# Minibinder design against a SpoIIAA-like protein

The target was a SpoIIAA-like protein from Rufibacter radiotolerans.

Target sequence: MTMQLVLPQVYFKSPNLVIRFDQERQFGTAMWKGHLSSTDLREGVLLCNHVVDTYSLTRWLGDNRQMKAFSPEDEQWIIETQLPLIIASPLRRMATLVSQDQAQVAAVEHMIERAEGLHHLALQDFHYEDAALQWLLQDF

Starting binder sequence: MTFLQEFIKQNGGDDEILDILRRLFANDSKEAFEELKAYLERRAGDDSPPIQILRLYVREFRR

Every structure and binding outcome here was computed, and none was measured by experiment.

Step 1. The starting binder, the first baseline, received isoleucine in place of Leu4, tyrosine in place of Leu56 and lysine in place of Tyr57. On the target, Leu4 had touched Glu43, Leu56 had rested on Leu46 and His50, and Tyr57 had grazed Leu46. Following these changes, predicted binding was weaker. Ile4 kept the old contacts and Lys57 formed a salt bridge with target Glu43, but Tyr56 only skimmed the surface and binder Phe61 lost target Arg42 and Leu46. The lost packing probably outweighed the new charge pair.

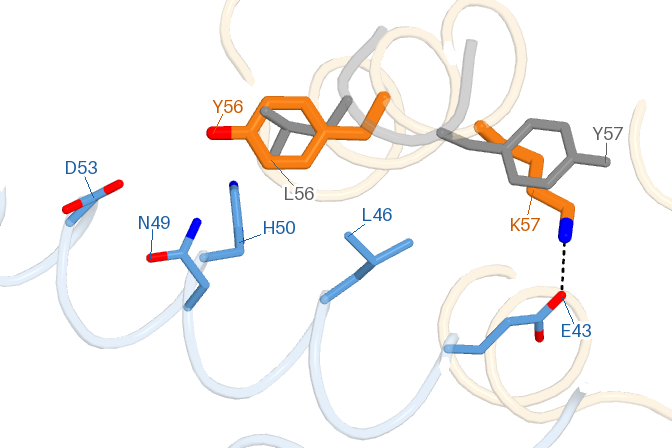
Tyrosine in place of Leu56 and lysine in place of Tyr57 near target Glu43, Leu46 and His50, with old side chains gray, new ones orange and target residues blue. Only one of the repeated predictions is pictured each time, with dashes for its possible hydrogen bonds; the description keeps to bonds found in a majority of the models.

Step 2. Histidine went in place of Phe3 and methionine in place of Gln10. Both old residues had touched target Phe12, and Phe3 had also reached Ser14, Asn16, Leu17, Leu36, Asp40 and Gly44. Once these were introduced, the modelled binder was about as tight as before, and the baseline stayed. Met10 made no lasting contact. His3 covered less of the target but added hydrogen bonds to Ser14 and the Asp40 backbone, perhaps compensating.

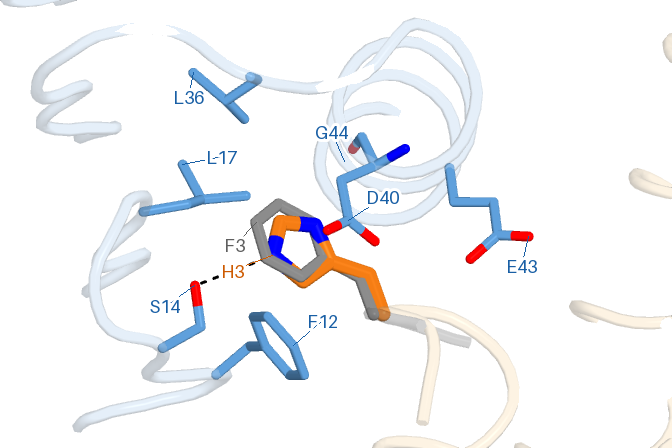
Histidine in place of Phe3, among target Phe12, Ser14, Leu17 and Asp40.

Step 3. The changes were leucine in place of Phe7, which had packed against target Tyr11, Phe12 and Leu47, and glutamine in place of Glu60, which had brushed target Gln82 and Leu85. Note on this pair: it greatly weakened predicted affinity. The binder could not be placed reliably. Removing a ring from a hydrophobic patch seemed the likelier cause.

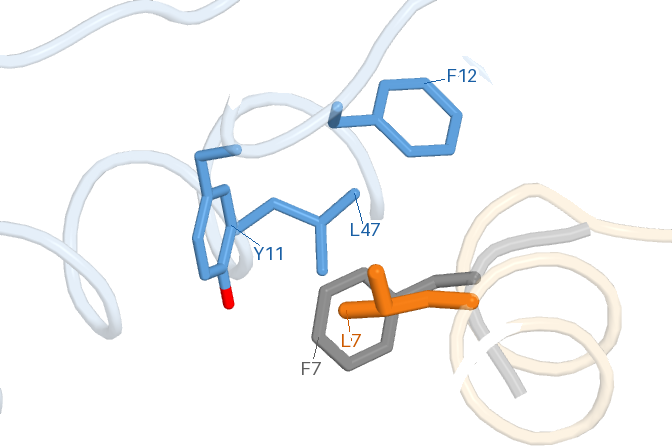
Leucine in place of Phe7, beside target Tyr11, Phe12 and Leu47.

Step 4. Alanine was put in place of Glu6 and asparagine in place of Phe7, both of which had leaned on target Phe12. Following these changes, the binder was predicted to bind far more weakly, with no dependable bound arrangement. A small polar amide was probably a poor match for the target's Tyr11, Phe12 and Leu47, though Ala6 may have contributed.

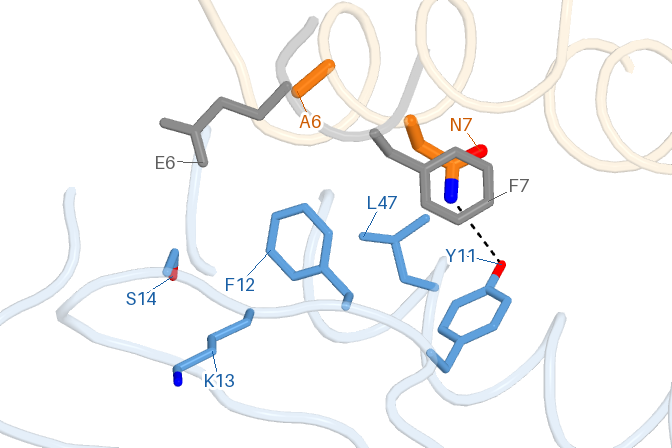
Asparagine in place of Phe7 and alanine in place of Glu6, near target Tyr11, Phe12 and Leu47.

Step 5. This step put isoleucine in place of Gln52, alanine in place of Leu54 and tyrosine in place of Glu60. Gln52 had hydrogen-bonded to target His50, Leu54 had no regular target partner, and Glu60 had been peripheral. Once these were in, the binder became a weaker predicted binder. Tyr60 reached target Trp77, Thr81 and Leu85, but Ile52 touched His50 without the hydrogen bond, and binder Phe3 lost its backbone bond to target Asp40. Those losses may have mattered, as may trimming Leu54 within the binder's fold.

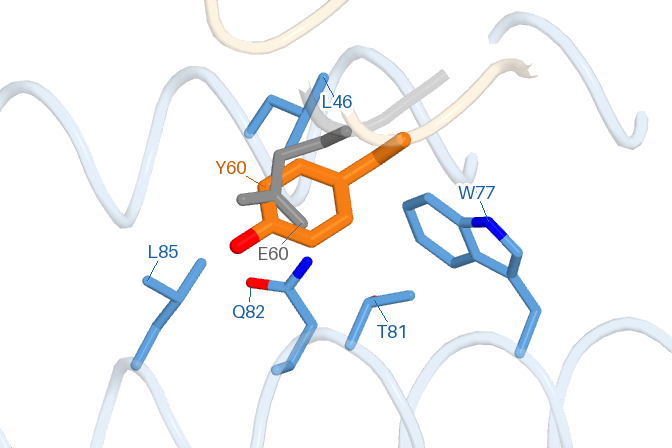
Tyrosine in place of Glu60, near target Trp77, Thr81 and Leu85.

Step 6. The binder received arginine in place of Thr2, tyrosine in place of Phe3 and leucine in place of Phe7. Thr2 had touched target Thr39 and hydrogen-bonded to Glu43, while the rings had flanked target Phe12. Note on these changes: computed affinity fell sharply. The binder's position became uncertain. Leu7 was shared with step 3, leaving the effects of Arg2 and Tyr3 unresolved.

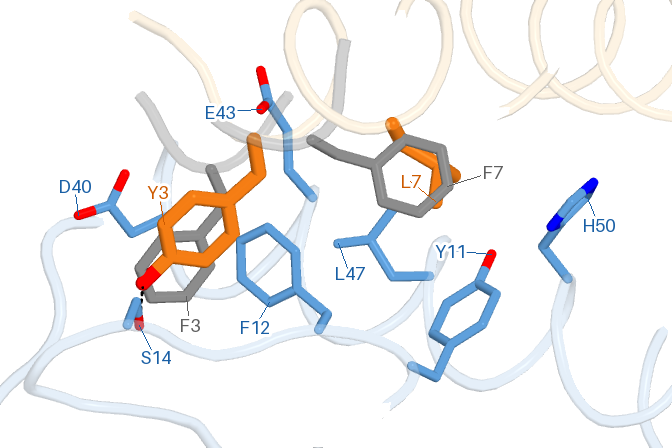
Tyrosine in place of Phe3 and leucine in place of Phe7, near target Tyr11, Phe12, Asp40 and Leu47.

Step 7. The only change was methionine in place of Phe7, the partner of target Tyr11, Phe12 and Leu47. Following it, predicted binding was much weaker. Met7 reached the same residues, but binder Glu6 and Gln10 slipped off target Phe12. A flexible chain apparently could not support this patch as a rigid, flat ring did.

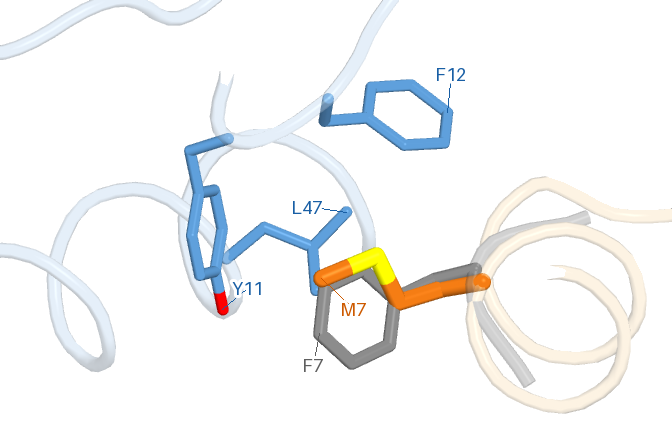
Methionine in place of Phe7, against target Tyr11, Phe12 and Leu47.

Step 8. Alanine went in place of Leu4, methionine in place of Phe7 and aspartate in place of Glu60. Leu4 had lain against target Glu43, Phe7 against the Phe12 patch, and Glu60 loosely near Leu85. Once these were introduced, the modelled binder became far weaker and had no trustworthy placement. Met7 had been costly alone, so the other changes could not be judged.

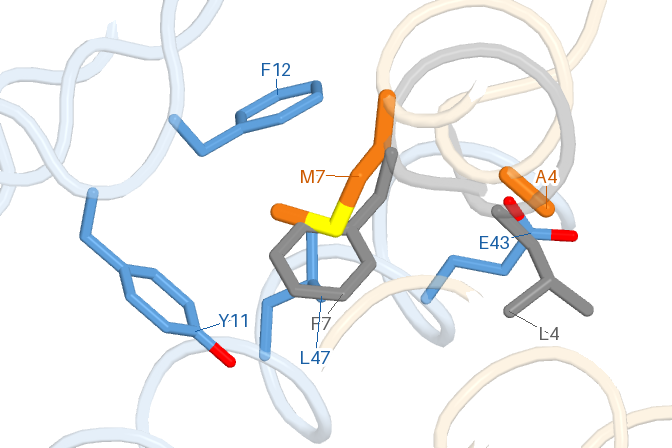
Methionine in place of Phe7 and alanine in place of Leu4, near target Tyr11, Phe12, Glu43 and Leu47.

Step 9. Alanine in place of Leu4 was tried alone. Leu4, in the first helix, had packed against target Glu43 and bonded to it through the backbone. Note on this change: it greatly reduced predicted affinity. No reliable complex emerged. Since alanine retains the backbone groups, the leucine side chain probably mattered, either by covering Glu43 or by bracing the binder's helix.

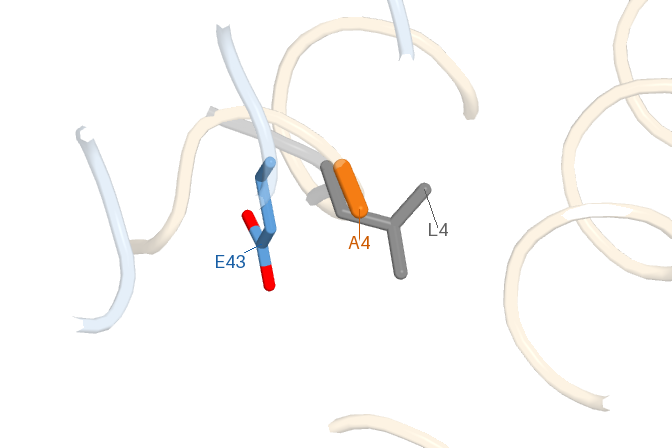
Alanine in place of Leu4, beside target Glu43.

Step 10. The changes were arginine in place of Leu4, aspartate in place of Gln52 and alanine in place of Leu56. Leu4 had contacted target Glu43, and the others His50, with Leu56 also covering Leu46. Following these changes, the binder was expected to bind far more weakly, and its placement was unresolved. Any attraction between Arg4 and target Glu43 apparently could not offset disturbing both contacting helices.

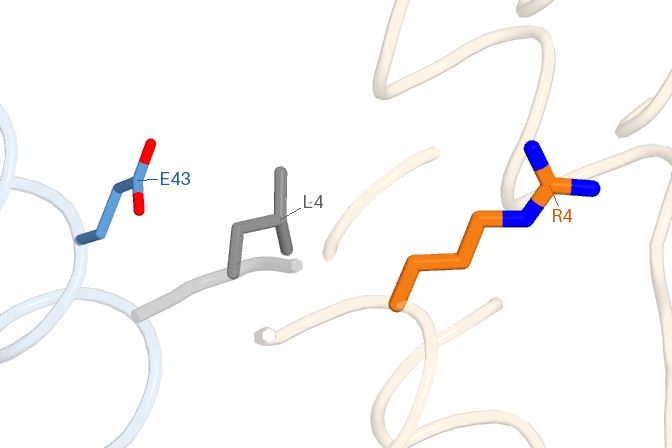
Arginine in place of Leu4 near target Glu43, with the variant laid onto the baseline's pose.

Step 11. Leucine was put in place of Pro49, which sat at the start of the fourth helix and just grazed target His50. Once it was introduced, the binder became tighter in the prediction, and this design became the baseline. Leu49 also only grazed His50, so the contacts did not explain the gain. Releasing proline's backbone constraint may have let the helix settle differently.

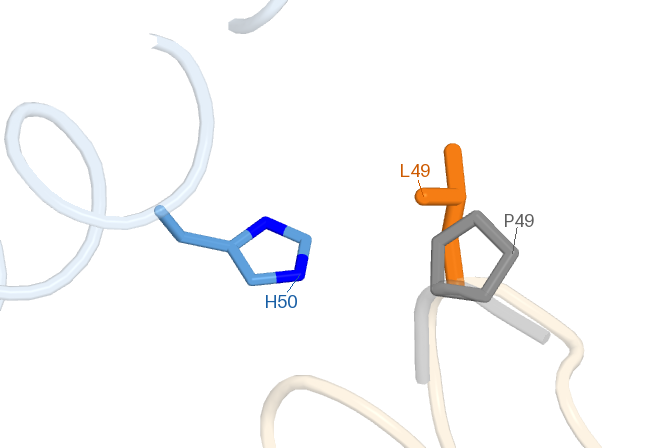
Leucine in place of Pro49, near target His50.

Step 12. The new baseline received proline in place of Phe7 and valine in place of Glu60. Phe7 had covered target Tyr11, Phe12 and Leu47, while Glu60 had brushed Thr81, Gln82 and Leu85. Note on this pair: predicted affinity dropped steeply. No bound position could be trusted. Proline removed the aromatic ring and probably distorted the first helix, obscuring any effect of Val60.

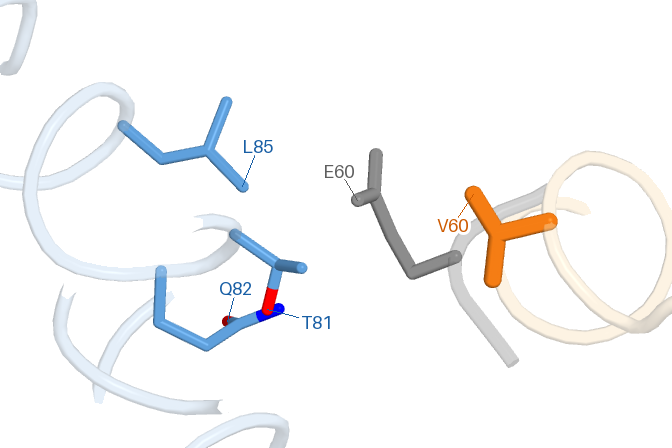
Valine in place of Glu60 near target Thr81, Gln82 and Leu85, with the variant laid onto the baseline's pose.

Step 13. Arginine went in place of Gln10, which in this baseline had touched target Phe12 and hydrogen-bonded to the backbone of Lys13. Following this change, modelled binding was weaker. Arg10 made only glancing contact with either, and nearby contacts shifted, with binder Phe3 losing its bond to target Asp40. The longer, positive side chain may have fitted poorly beside the target's lysine.

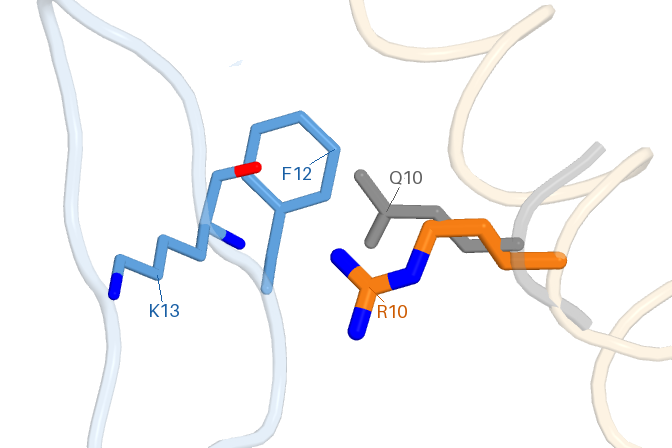
Arginine in place of Gln10, beside target Phe12 and Lys13.

Step 14. This step put isoleucine in place of Gln10, serine in place of Ile53 and glutamate in place of Phe61. On the target, Gln10 had touched Phe12 and Lys13, Ile53 had covered Leu46, Leu47 and His50, and Phe61 had met Arg42, Glu43, Leu46 and Trp77. Once these were in, the binder became a much weaker predicted binder, without a credible docked position. Polar groups facing the target's leucines were a plausible cause, though no change was isolated.

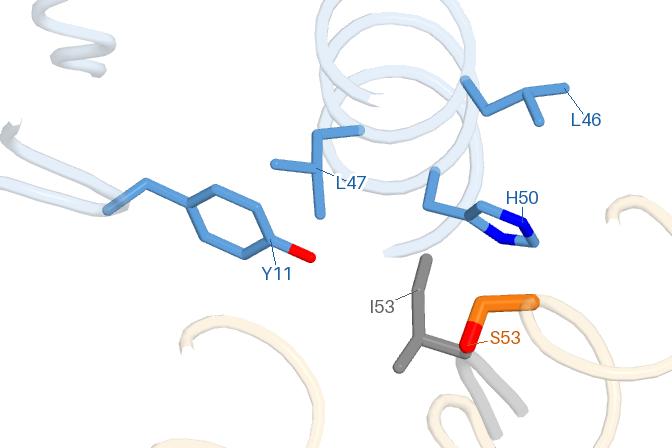
Serine in place of Ile53, near target Leu46, Leu47 and His50.

Step 15. The changes were lysine in place of Tyr57, which had grazed target Leu46, and methionine in place of Phe61, which had packed between target Arg42, Glu43, Leu46 and Trp77. Note on these changes: they greatly weakened computed affinity. Lys57 again paired with target Glu43, but Met61 found no lasting contact. The salt bridge probably could not make up for the ring's packing.

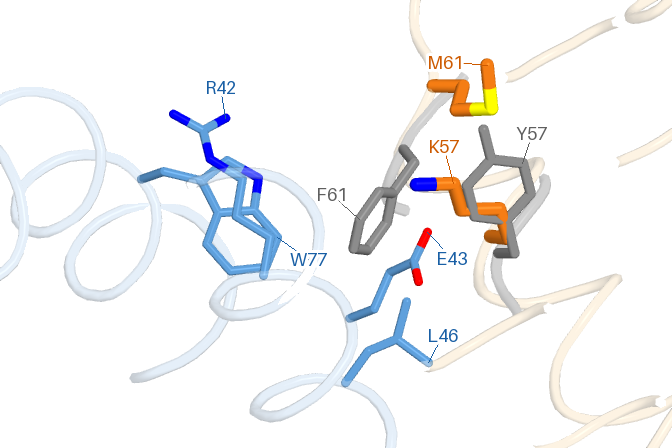
Methionine in place of Phe61 and lysine in place of Tyr57, near target Arg42, Glu43, Leu46 and Trp77.

Step 16. Leucine in place of Phe7, the ring against target Tyr11, Phe12 and Leu47, was tried alone. Following this change, predicted binding was far weaker, and the binder could not be positioned with confidence. Hydrophobicity alone appeared insufficient here, and Leu7 could account for the losses in steps 3 and 6.

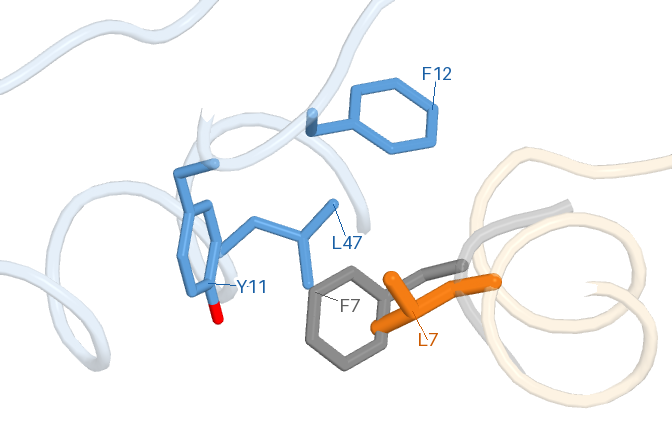
Leucine in place of Phe7, facing target Tyr11, Phe12 and Leu47.

Step 17. Threonine went in place of Phe3 and arginine in place of Phe25. Phe3 had spanned target Phe12, Asn16, Leu17, Leu36, Asp40 and Gly44, while Phe25, in the second helix, had brushed Glu43. Once these were introduced, the modelled binder became tighter and took over as the baseline. Thr3 covered less but kept the backbone bonds to target Asp40 and Glu43 and added a hydrogen bond to Asp40. Arg25 only skimmed target Thr39. Either the new bond or a positive charge near the acidic patch could have helped.

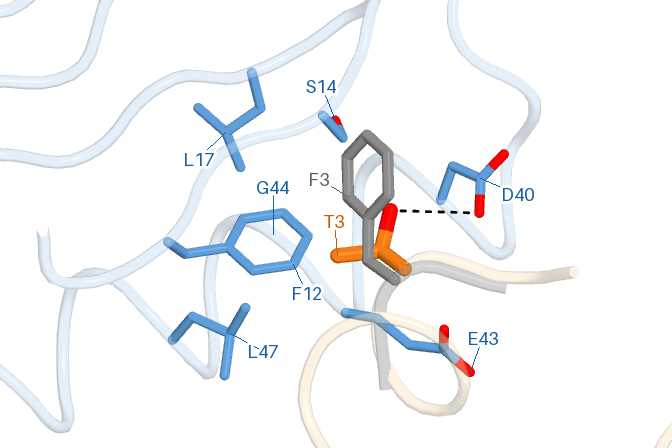
Threonine in place of Phe3, near target Phe12, Asp40 and Glu43.

Step 18. The binder received phenylalanine in place of Thr3, valine in place of Ile53 and leucine in place of Glu60. On the target, Thr3 had touched Phe12, Asp40 and Glu43, Ile53 had covered Leu46, Leu47 and His50, and Glu60 had brushed Gln82 and Leu85. Note on these changes: they improved predicted affinity, and all were kept. Phe3 regained its broad contacts. Val53 gave up target Leu46, but Leu60 packed against Leu46 and Leu85, and binder Tyr57 settled onto Leu46 too. Binder Arg25 formed a salt bridge with target Glu43. Fuller hydrophobic coverage and the charge pair probably helped, though the credit could not be divided.

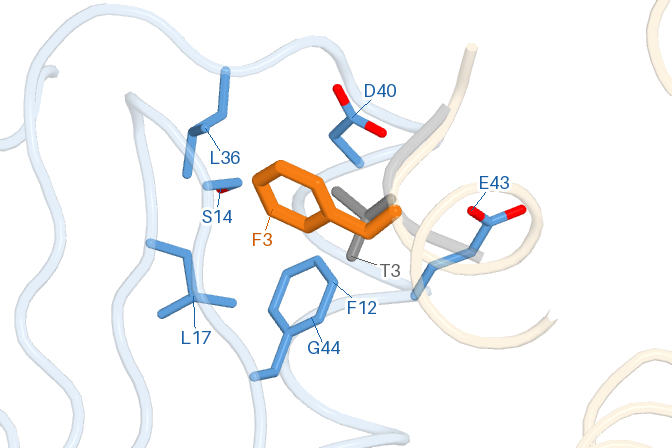
Phenylalanine in place of Thr3, among target Phe12, Leu17, Leu36, Asp40 and Gly44.

The design from step 18 was the best overall, with a confidently modelled interface and far stronger predicted binding than the start. It carried arginine in place of Phe25, leucine in place of Pro49, valine in place of Ile53 and leucine in place of Glu60.

Final binder sequence: MTFLQEFIKQNGGDDEILDILRRLRANDSKEAFEELKAYLERRAGDDSLPIQVLRLYVRLFRR

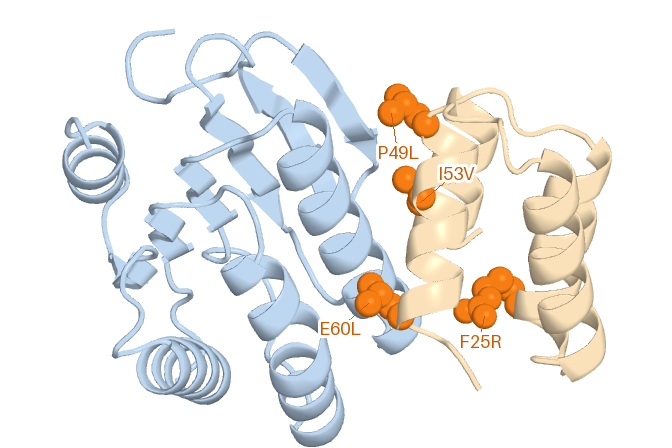
The whole final complex, with the target pale blue, the binder pale orange and side chains that differ from the start as orange spheres.

The predictions favored a first helix with phenylalanine at binder position 7, against target Tyr11, Phe12 and Leu47, and leucine at position 4, against Glu43. Position 3 was more tolerant: phenylalanine gave the broadest packing, but histidine and threonine were accommodated alongside other changes, all keeping the backbone bonds to target Asp40 and Glu43. Glutamine suited position 10, and the acidic Glu43 found partners in binder Thr2 and Arg25.

Along the fourth helix and just beyond, the predictions favored leucine over proline at binder position 49. The best design also offered a hydrogen bond from Gln52 to target His50, aliphatic side chains at 53, 56 and 60 over target Leu46, Leu47 and Leu85, and aromatic rings at 57 and 61, the latter reaching Trp77. The clearest things to avoid were leucine or methionine at 7, alanine at 4 and arginine at 10. On the less certain evidence of combined changes, the predictions also disfavored polar residues at 53 or 61 and giving up hydrophobic packing for a salt bridge.